YiaJ is a DNA-binding transcriptional repressor from Escherichia coli, and the target here was its IclR-ED domain. The site spanned several helices and their neighbouring loops, mixing aromatic side chains, charged groups and exposed backbone.

Target sequence: IIHIAAPHLEALNIATGETINFSSREDDHAILIYKLEPTTGMLRTRAYIGQHMPLYCSAMGKIYMAFGHPDYVKSYWESHQHEIQPLTRNTITELPAMFDELAHIRESGAAMDREENELGVSCIAVPVFDIHGRVPYAVSISLSTSRLKQVGEKNLLKPLRETAQAISNELGF

Starting minibinder, 64 residues: MKYSVSKDAAKGEVAFVAPFKNKKGEDMFFWNVNYKDKDGKPQEKNGKVPTKEEAKKKAEEVLS

Structure prediction before any mutation:
């Protein structure tokens, strides 16, 4: 998968100048499998390849929850209740609020991490579909919240969606 | 761009419609429904159709 995705992710990194993340879903975690450092953006995130990320507090994690069976979201909350913590004042820690968030994500096709994991940092993520229409991977852009306001969500989301579409096409979607 | 026909996620029912381009470069629509059968088991149904209206109809038929 990395061989297939990397050229597309590298083009996105050049086009946006921002941190690009690529993850896979592994059980109840997202695993970062590819990362590109910013070229013109100034924020370097702490995420590292091989990192297991909780689903509830990341844009890519919310993608996996939004485009899977809602019972698995309920099961995740039940199994990980004491791991779900308000990392910031913006972290979504209540299941009903998460269901509302996931509904918005399904409507727009994109997830936002609005300083939910780290104050001052925002992320945008979109799904990658496989041949069966499942979402085994996600792509995200990470940047400072102030830079996101300056650049504009639409200007990042358009190339991000195009990148995910190209990878999904290569997977047979 | 994307459209969702959401139901009651707390009851295990969620639907969405996503636009995509097929191998010929034509606009298509992927519909997907996650639901529970009569025994309470999680189920999934999906498909690809040429119009958004057809995708919405397919998703609604599964949930009705």
């Amino acid at each position: 998968i990395i061989h297939i995705a990397a050229p597309h992710l590298e083009a996105l990194n050049i086009a946006t100048g921002e941190t690009i993340n690529f993850s896979s879903r592994e059980d109840d975690h997202a695993i970062l499998i590819y990362k590109l450092e910013p070229t013109t953006g100034m924020l370097r995130t702490r995420a590292y390849i091989g990192q297991h990320m909780p689903l509830y507090c990341s844009a890519m994690g919310k993608i996996y929850m939004a485009f899977g069976h809602p019972d698995y979201v309920k099961s995740y909350w039940e199994s990980h209740q004491h791991e779900i913590q308000p990392l910031t004042r913006n972290t979504i820690t209540e299941l009903p609020a998460m269901f509302d968030e996931l509904a918005h994500i399904r409507e727009s096709g994109a997830a936002m991490d609005r300083e939910e994991n780290e104050l001052g940092v925002s992320c945008i993520a979109v799904p990658v579909f496989d041949i069966h229409g499942r979402v085994p991977y996600a792509v995200s852009i990470s940047l400072s919240t102030s830079r996101l306001k300056q650049v504009g969500e639409k200007n990042l989301l358009k190339p991000l969606r195009e990148t995910a579409q190209a990878i999904s096409n290569e997977l047979g979607f | 761009m994307k459209y969702s026909v959401s139901k009651d996620a707390a009851k295990g029912e969620v639907a969405f419609v996503a636009p995509f381009k097929n191998k010929k470069g034509e606009d298509m629509f992927f519909w997907n429904v996650n639901y529970k059968d009569k025994d309470g088991k999680p189920q999934e149904k999906n498909g690809k159709v040429p119009t958004k209206e057809e995708a919405k109809k397919k998703a609604e038929e599964v949930l009705s």

Every structure and outcome below was predicted computationally, and none was checked by experiment.

The starting binder lay against the site mainly through four strands, with strands 2 and 3 meeting target Phe67, His69, Pro70, Phe129 and Phe173. Each candidate was made from, and compared with, the best design so far, called the incumbent.

The first candidate combined p.Tyr3Glu on strand 1 with p.Phe30Gln and p.Asn32Gln on strand 3. Binder Phe30 had rested against target Phe129, Gly133 and Phe173, while Tyr3 grazed target Arg106 and Glu107, and Asn32 grazed target Gly133. With these replacements included, the binder was predicted to fall far short of the incumbent. It could no longer be placed reliably on the target. A polar amide probably suited the two target rings poorly, although the other replacements may have shared the blame.

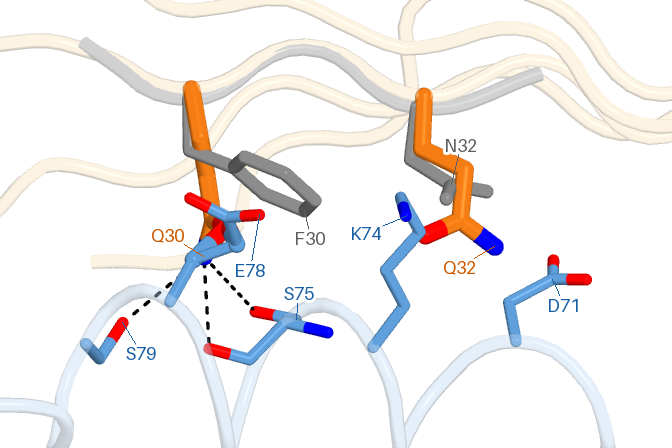
Binder p.Phe30Gln and p.Asn32Gln, with the old binder laid onto the new pose, old side chains in gray, new ones in orange, and target Asp71, Lys74, Ser75, Glu78 and Ser79 in blue. In every panel, a dashed line is a polar contact in that particular model; the text counts only contacts that most of the models share.

The second candidate paired p.Phe16Tyr on strand 2 with p.Asn34Tyr on strand 3. Binder Phe16 had touched target Phe67, Arg106 and Phe129, and Asn34 only target His69. The prediction flagged this pair as probably tighter, and it became the incumbent. Binder Tyr34 covered target Phe67, Gly68, His69 and Pro70, hydrogen bonding to the backbone of Phe67 and Gly68, while binder Tyr16 gave up target Phe129. The broader coverage plausibly helped, but neither replacement was tested alone.

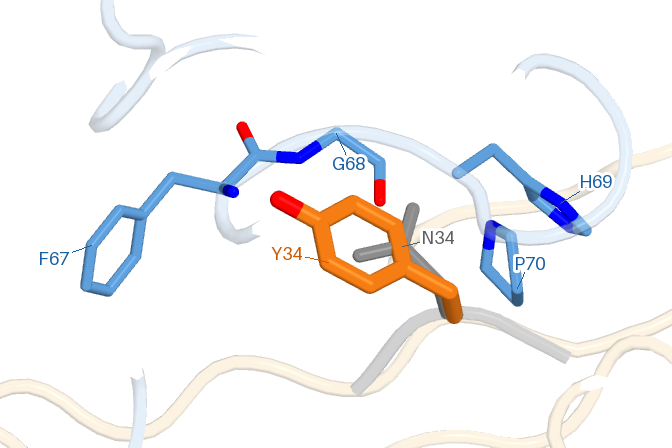
Binder p.Asn34Tyr beside target Phe67, Gly68, His69 and Pro70.

Next came p.Phe30Ile with p.Pro42Met on strand 4. Binder Phe30 had spanned target Phe129, Gly133 and Phe173, and Pro42 had leaned on target His69. This variant was modelled to bind worse and was dropped. Binder Ile30 reached only target Gly133, and binder Phe20 also lost target Phe173, although Met42 added target Asp71 and Tyr72. Isoleucine branches close to the backbone and may have had the wrong shape to reach the rings.

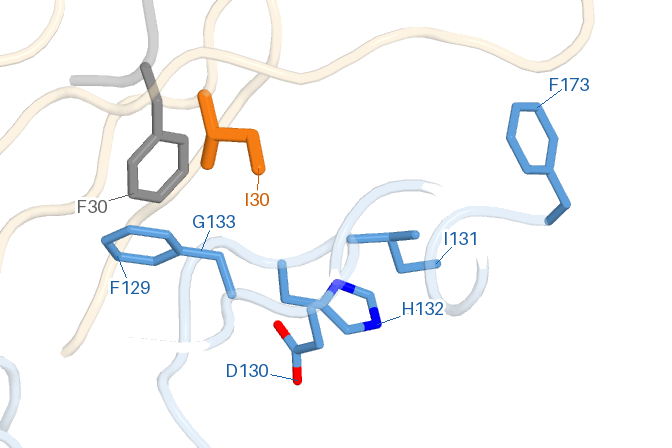
Binder p.Phe30Ile with target Phe129 through Gly133 and Phe173.

The fourth candidate carried the loop replacement p.Ala9Tyr and p.Tyr34Ser. Binder Ala9 had touched target Phe99, and Tyr34 the target stretch from Phe67 to Pro70. Introduced together, they compromised the predicted affinity, and the incumbent stayed. Binder Tyr9 added target Pro70 and Arg106, but Ser34 kept only target His69 and made no hydrogen bonds to the stretch. Serine has a hydroxyl, as tyrosine does, but probably lacked the reach and surface to stand in for it.

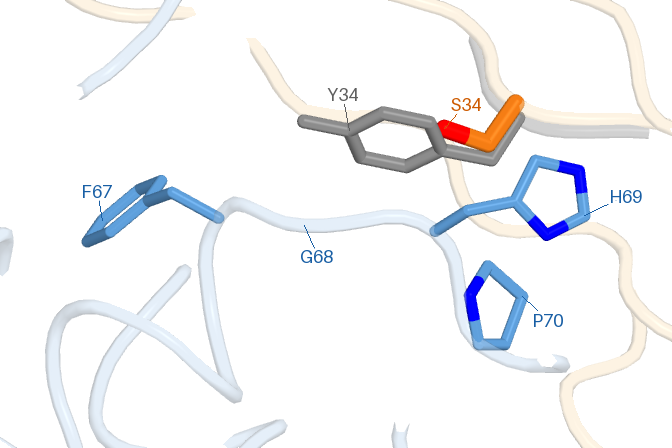
Binder p.Tyr34Ser beside target Phe67 through Pro70.

The fifth candidate altered strand 2 with p.Tyr16Leu and p.Lys21Asp. Binder Tyr16 had lain against target Phe67 and Arg106, while Lys21 touched target Gln165 and hydrogen bonded to it through the binder backbone. The computed affinity check came back sharply down, and the pair was discarded. No dependable binding arrangement emerged, so there were no contacts to interpret. Either the loss of a flat ring or the charge reversal could have been responsible.

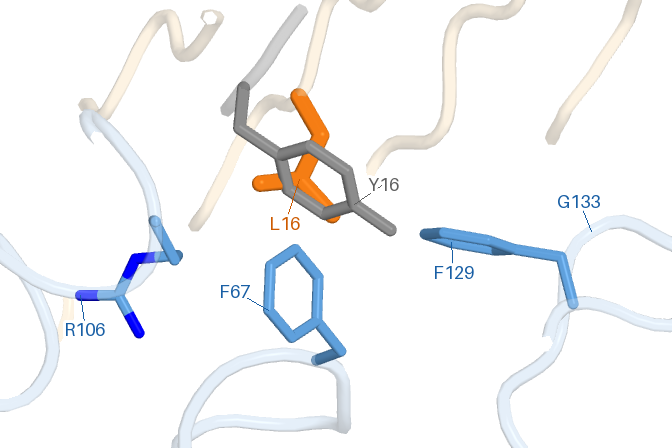
Binder p.Tyr16Leu with target Phe67, Arg106, Phe129 and Gly133.

The sixth candidate joined the loop replacements p.Asp8Ser and p.Glu13Lys to p.Tyr16Phe. Binder Asp8 had no steady partner, Glu13 brushed target Pro70, and Tyr16 met target Phe67 and Arg106. Once all three were in the sequence, predicted affinity was lower, and none was kept. The edited loop residues gained nothing. Binder Phe16 recovered target Phe129, but binder Lys21 and Lys23 lost contacts with target Gln165 and Asn169, respectively. Removing the hydroxyl may have shifted how the binder sat, though that change was not isolated.

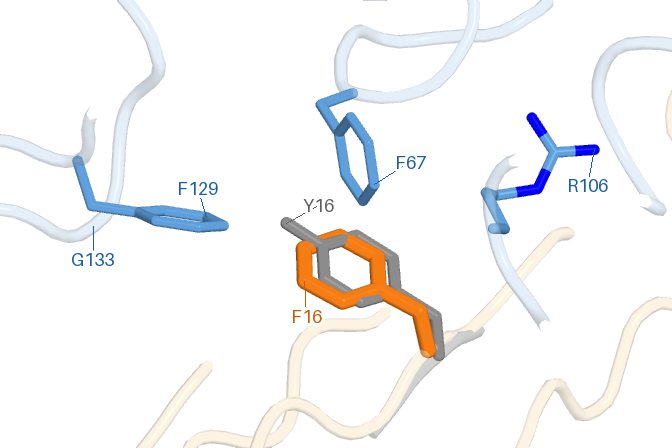
Binder p.Tyr16Phe with target Phe67, Arg106, Phe129 and Gly133.

The seventh candidate carried p.Lys11Glu and p.Tyr34Gln. Binder Lys11, in a loop, had made no lasting contact, whereas Tyr34 covered target Phe67 to Pro70. As long as this pair was included, the binder was expected to underperform the incumbent, which stood. Binder Glu11 likewise found no partner. Binder Gln34 retained target Gly68, His69 and Pro70 but lost Phe67 and the hydrogen bonds, suggesting that a flexible amide covered this surface less well than a ring.

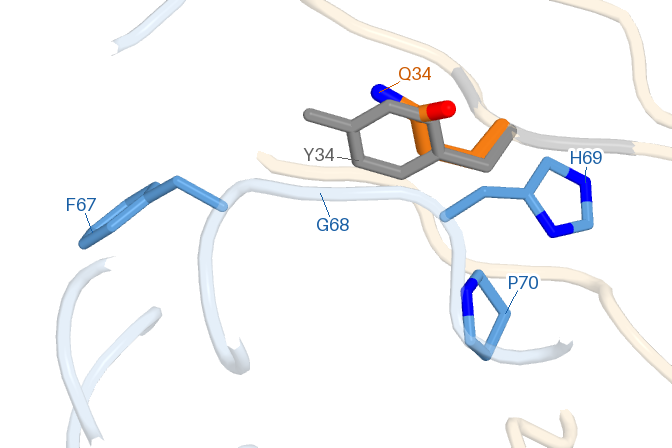
Binder p.Tyr34Gln beside target Phe67 through Pro70.

Then came p.Phe30Leu with p.Tyr34Phe. The old binder rings had met target Phe129, Gly133 and Phe173, and target Phe67 to Pro70, respectively. The prediction marked this candidate as probably indistinguishable from the incumbent, which was retained. Both new side chains kept those neighbours, although binder Phe34 could not form the hydrogen bonds. The ring therefore seemed to matter more than its hydroxyl. At binder position 30, leucine, which branches farther out than isoleucine, apparently reached far enough.

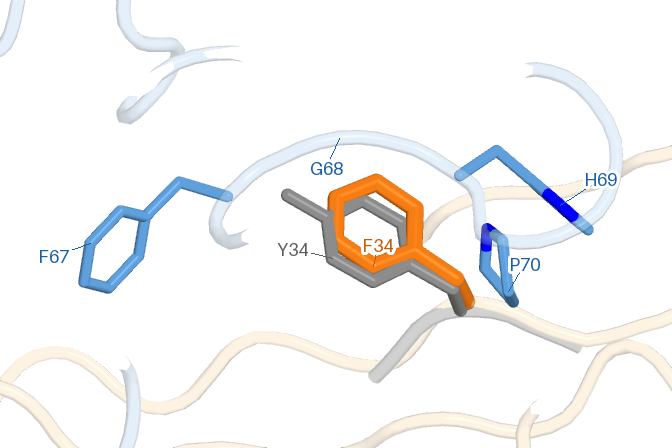
Binder p.Tyr34Phe beside target Phe67 through Pro70.

The ninth candidate paired p.Ala18Tyr on strand 2 with p.Tyr34Phe. Binder Ala18 had no steady contact, and Tyr34 still covered target Phe67 to Pro70. This variant was predicted to bind slightly better, and both replacements were carried forward. Binder Tyr18 reached target Phe67, Gly109, Pro127 and Phe129, while binder Phe34 preserved the packing without the hydrogen bonds. Filling unused space might have supplied the small gain, but the two effects were not separated.

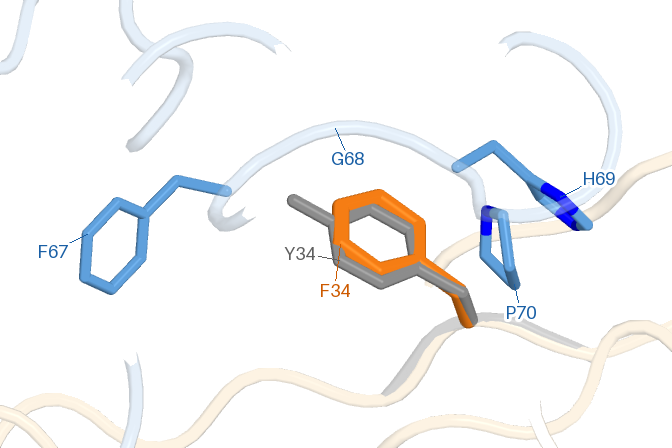
Binder p.Tyr34Phe with target Phe67, Gly68, His69 and Pro70.

The tenth candidate combined p.Glu13Lys, p.Tyr18Asn and, on strand 3, p.Tyr35Asn. Binder Glu13 had skimmed target Pro70, Tyr18 held the contacts just described, and the backbone of Tyr35 hydrogen bonded to target His69. Introduced into the binder, the three slightly improved predicted affinity and defined a new incumbent. Binder positions 13 and 35 behaved as before, while Asn18 only grazed target Phe67, Arg106 and Phe129. Elsewhere, binder Ser6 met target Ala103 and hydrogen bonded to Arg106, binder Ala10 reached target Phe99, and binder Tyr16 left target Arg106. The edited residues' own contacts did not explain the gain, which perhaps came from that binder loop settling closer.

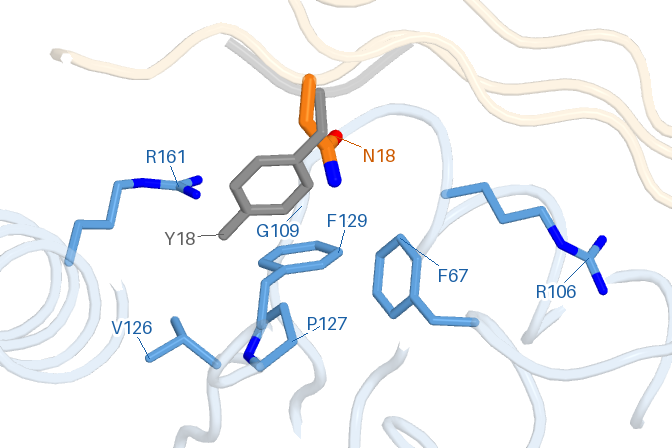
Binder p.Tyr18Asn among target residues including Phe67, Arg106, Gly109, Pro127 and Phe129.

The eleventh candidate carried p.Phe20Tyr, p.Phe34Tyr and p.Gln43Thr. Binder Phe20, on strand 2, had touched target Phe173, Phe34 covered target Phe67 to Pro70, and Gln43, on strand 4, brushed target His69. The computed affinity check read about level, leaving the incumbent in place. All three kept their partners, and binder Tyr34 added a hydrogen bond to the backbone of target Phe67. That bond may have done little more than repay the cost of taking a hydroxyl out of water.

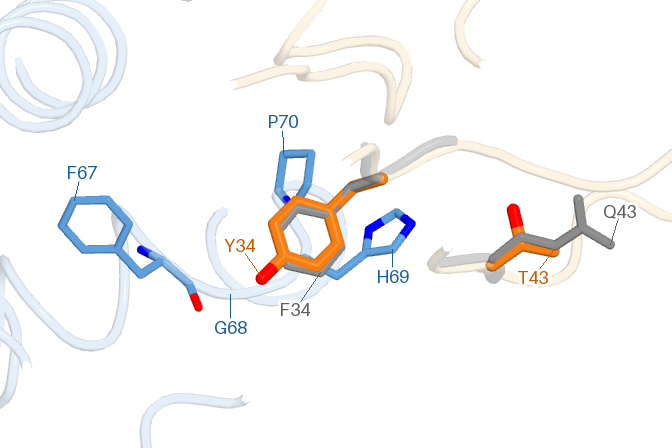
Binder p.Phe34Tyr and p.Gln43Thr beside target Phe67 through Pro70.

The twelfth candidate brought together p.Ala10Ile, p.Phe20Trp and p.Phe34Tyr. The old binder residues had touched, in order, target Phe99, Phe173 and the Phe67 to Pro70 stretch. Once these were in the sequence, expected affinity was essentially unchanged, and they were not adopted. Binder Ile10 added a backbone hydrogen bond to target Lys74, Trp20 reached target Gln165 and hydrogen bonded to target Asn169, and Tyr34 bonded to the backbone of target Phe67. The contacts did not explain why these additions brought no net benefit.

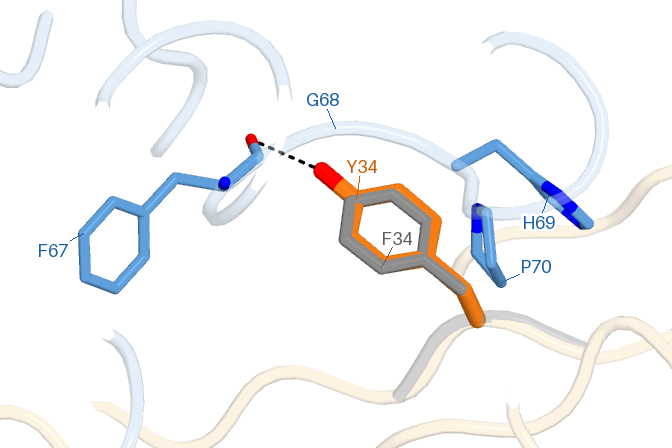
Binder p.Phe34Tyr beside target Phe67 through Pro70.

Next were p.Phe34Ala and p.Asn46Gln. Binder Phe34 had lain across target Phe67 to Pro70, and Asn46, on strand 4, had hydrogen bonded to the backbone of target His132. With both included, the binder was predicted to trail the incumbent by a wide margin, and they were rejected. Its position on the target became uncertain. Losing the ring fitted the earlier setbacks at binder position 34, but lengthening the amide could also have broken a closely spaced hydrogen bond.

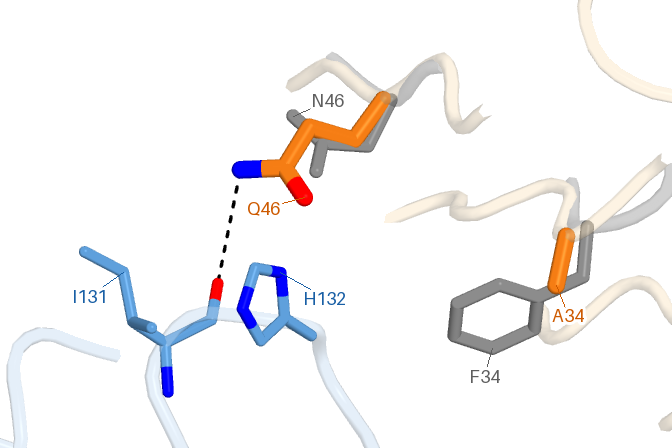
Binder p.Phe34Ala and p.Asn46Gln, with the old binder laid onto the new pose, near target Ile131 and His132.

The fourteenth candidate paired p.Ser4Asn on strand 1 with p.Pro42Lys. Binder Ser4 had touched target Arg106, and Pro42 target His69. The prediction flagged binding as probably no different, so the incumbent remained. Binder Asn4 added target Glu107 and a hydrogen bond to the backbone of target Ala103, while binder Lys42 kept target His69. Both positions seemed tolerant, unless opposing effects cancelled.

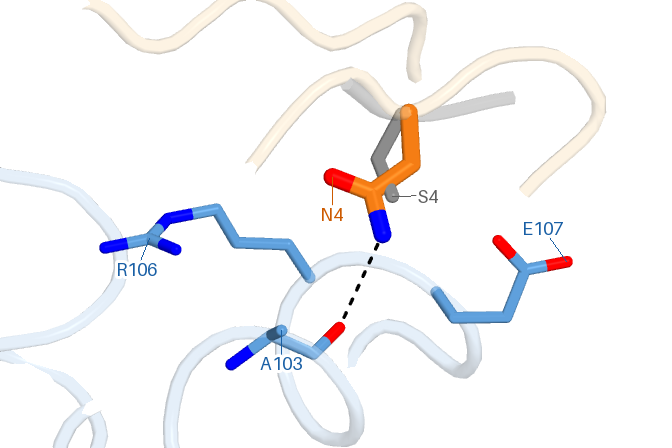
Binder p.Ser4Asn with target Ala103, Arg106 and Glu107.

The fifteenth candidate combined p.Lys13Glu, p.Tyr16Phe and p.Asn18Tyr. Binder Lys13 had grazed target Pro70, Tyr16 rested on target Phe67, and Asn18 lightly met target Phe67, Arg106 and Phe129. This variant was modelled to bind slightly worse and was set aside. Binder Phe16 added target Arg106 and Phe129, and Tyr18 again met target Phe67, Gly109, Pro127 and Phe129, but binder Ser6 and Ala10 lost their contacts. Extra packing from strand 2 may have come at the loop's expense, although binder Tyr18 had earlier been part of a slight gain.

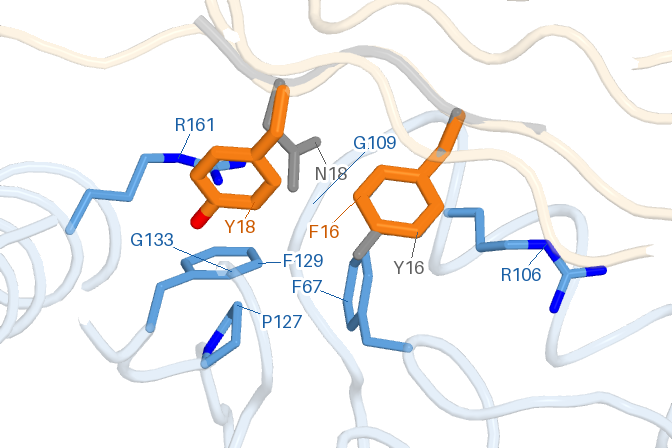
Binder p.Asn18Tyr and p.Tyr16Phe among target residues including Phe67, Arg106, Pro127 and Phe129.

The best design overall was the tenth candidate, which differed from the start by p.Glu13Lys, p.Phe16Tyr, p.Ala18Asn, p.Asn34Phe and p.Tyr35Asn. It was predicted to bind far better than the starting design, and its interface was modelled with confidence.

Final sequence: MKYSVSKDAAKGKVAYVNPFKNKKGEDMFFWNVFNKDKDGKPQEKNGKVPTKEEAKKKAEEVLS

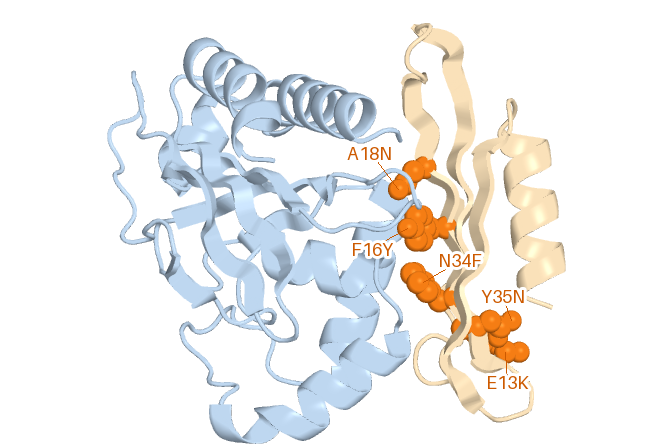
The whole final complex, with the target in pale blue, the binder in pale orange, and side chains that differ from the start as orange spheres.

Taken together, the predictions favored an aromatic ring at binder position 34, lying across target Phe67 to Pro70. Phenylalanine and tyrosine served about equally, whereas designs with asparagine, serine, glutamine or alanine fared worse. At binder position 30 they favored a hydrophobic side chain able to reach target Phe129 and Phe173, meaning phenylalanine or leucine rather than isoleucine or glutamine. At binder position 16, against target Phe67, they leaned toward tyrosine over phenylalanine, and leucine appeared only in a large loss. These preferences were inferred from replacements made in groups.

Around that core, the best model kept hydrogen bonds from binder Ser6, Lys21, Lys23, Asn35 and Asn46 to target Arg106, Gln165, Asn169, His69 and His132, respectively, and a salt bridge from binder Lys36 to target Asp71. Binder position 20 accepted each aromatic residue tried against target Phe173, and binder position 18 needed no bulk. Aspartate at binder position 21 and glutamine at 46 each accompanied a large predicted loss and deserved caution. Above all, the predictions favored keeping the target's aromatic surfaces covered, and did not reliably reward further contacts or hydrogen bonds once that was done.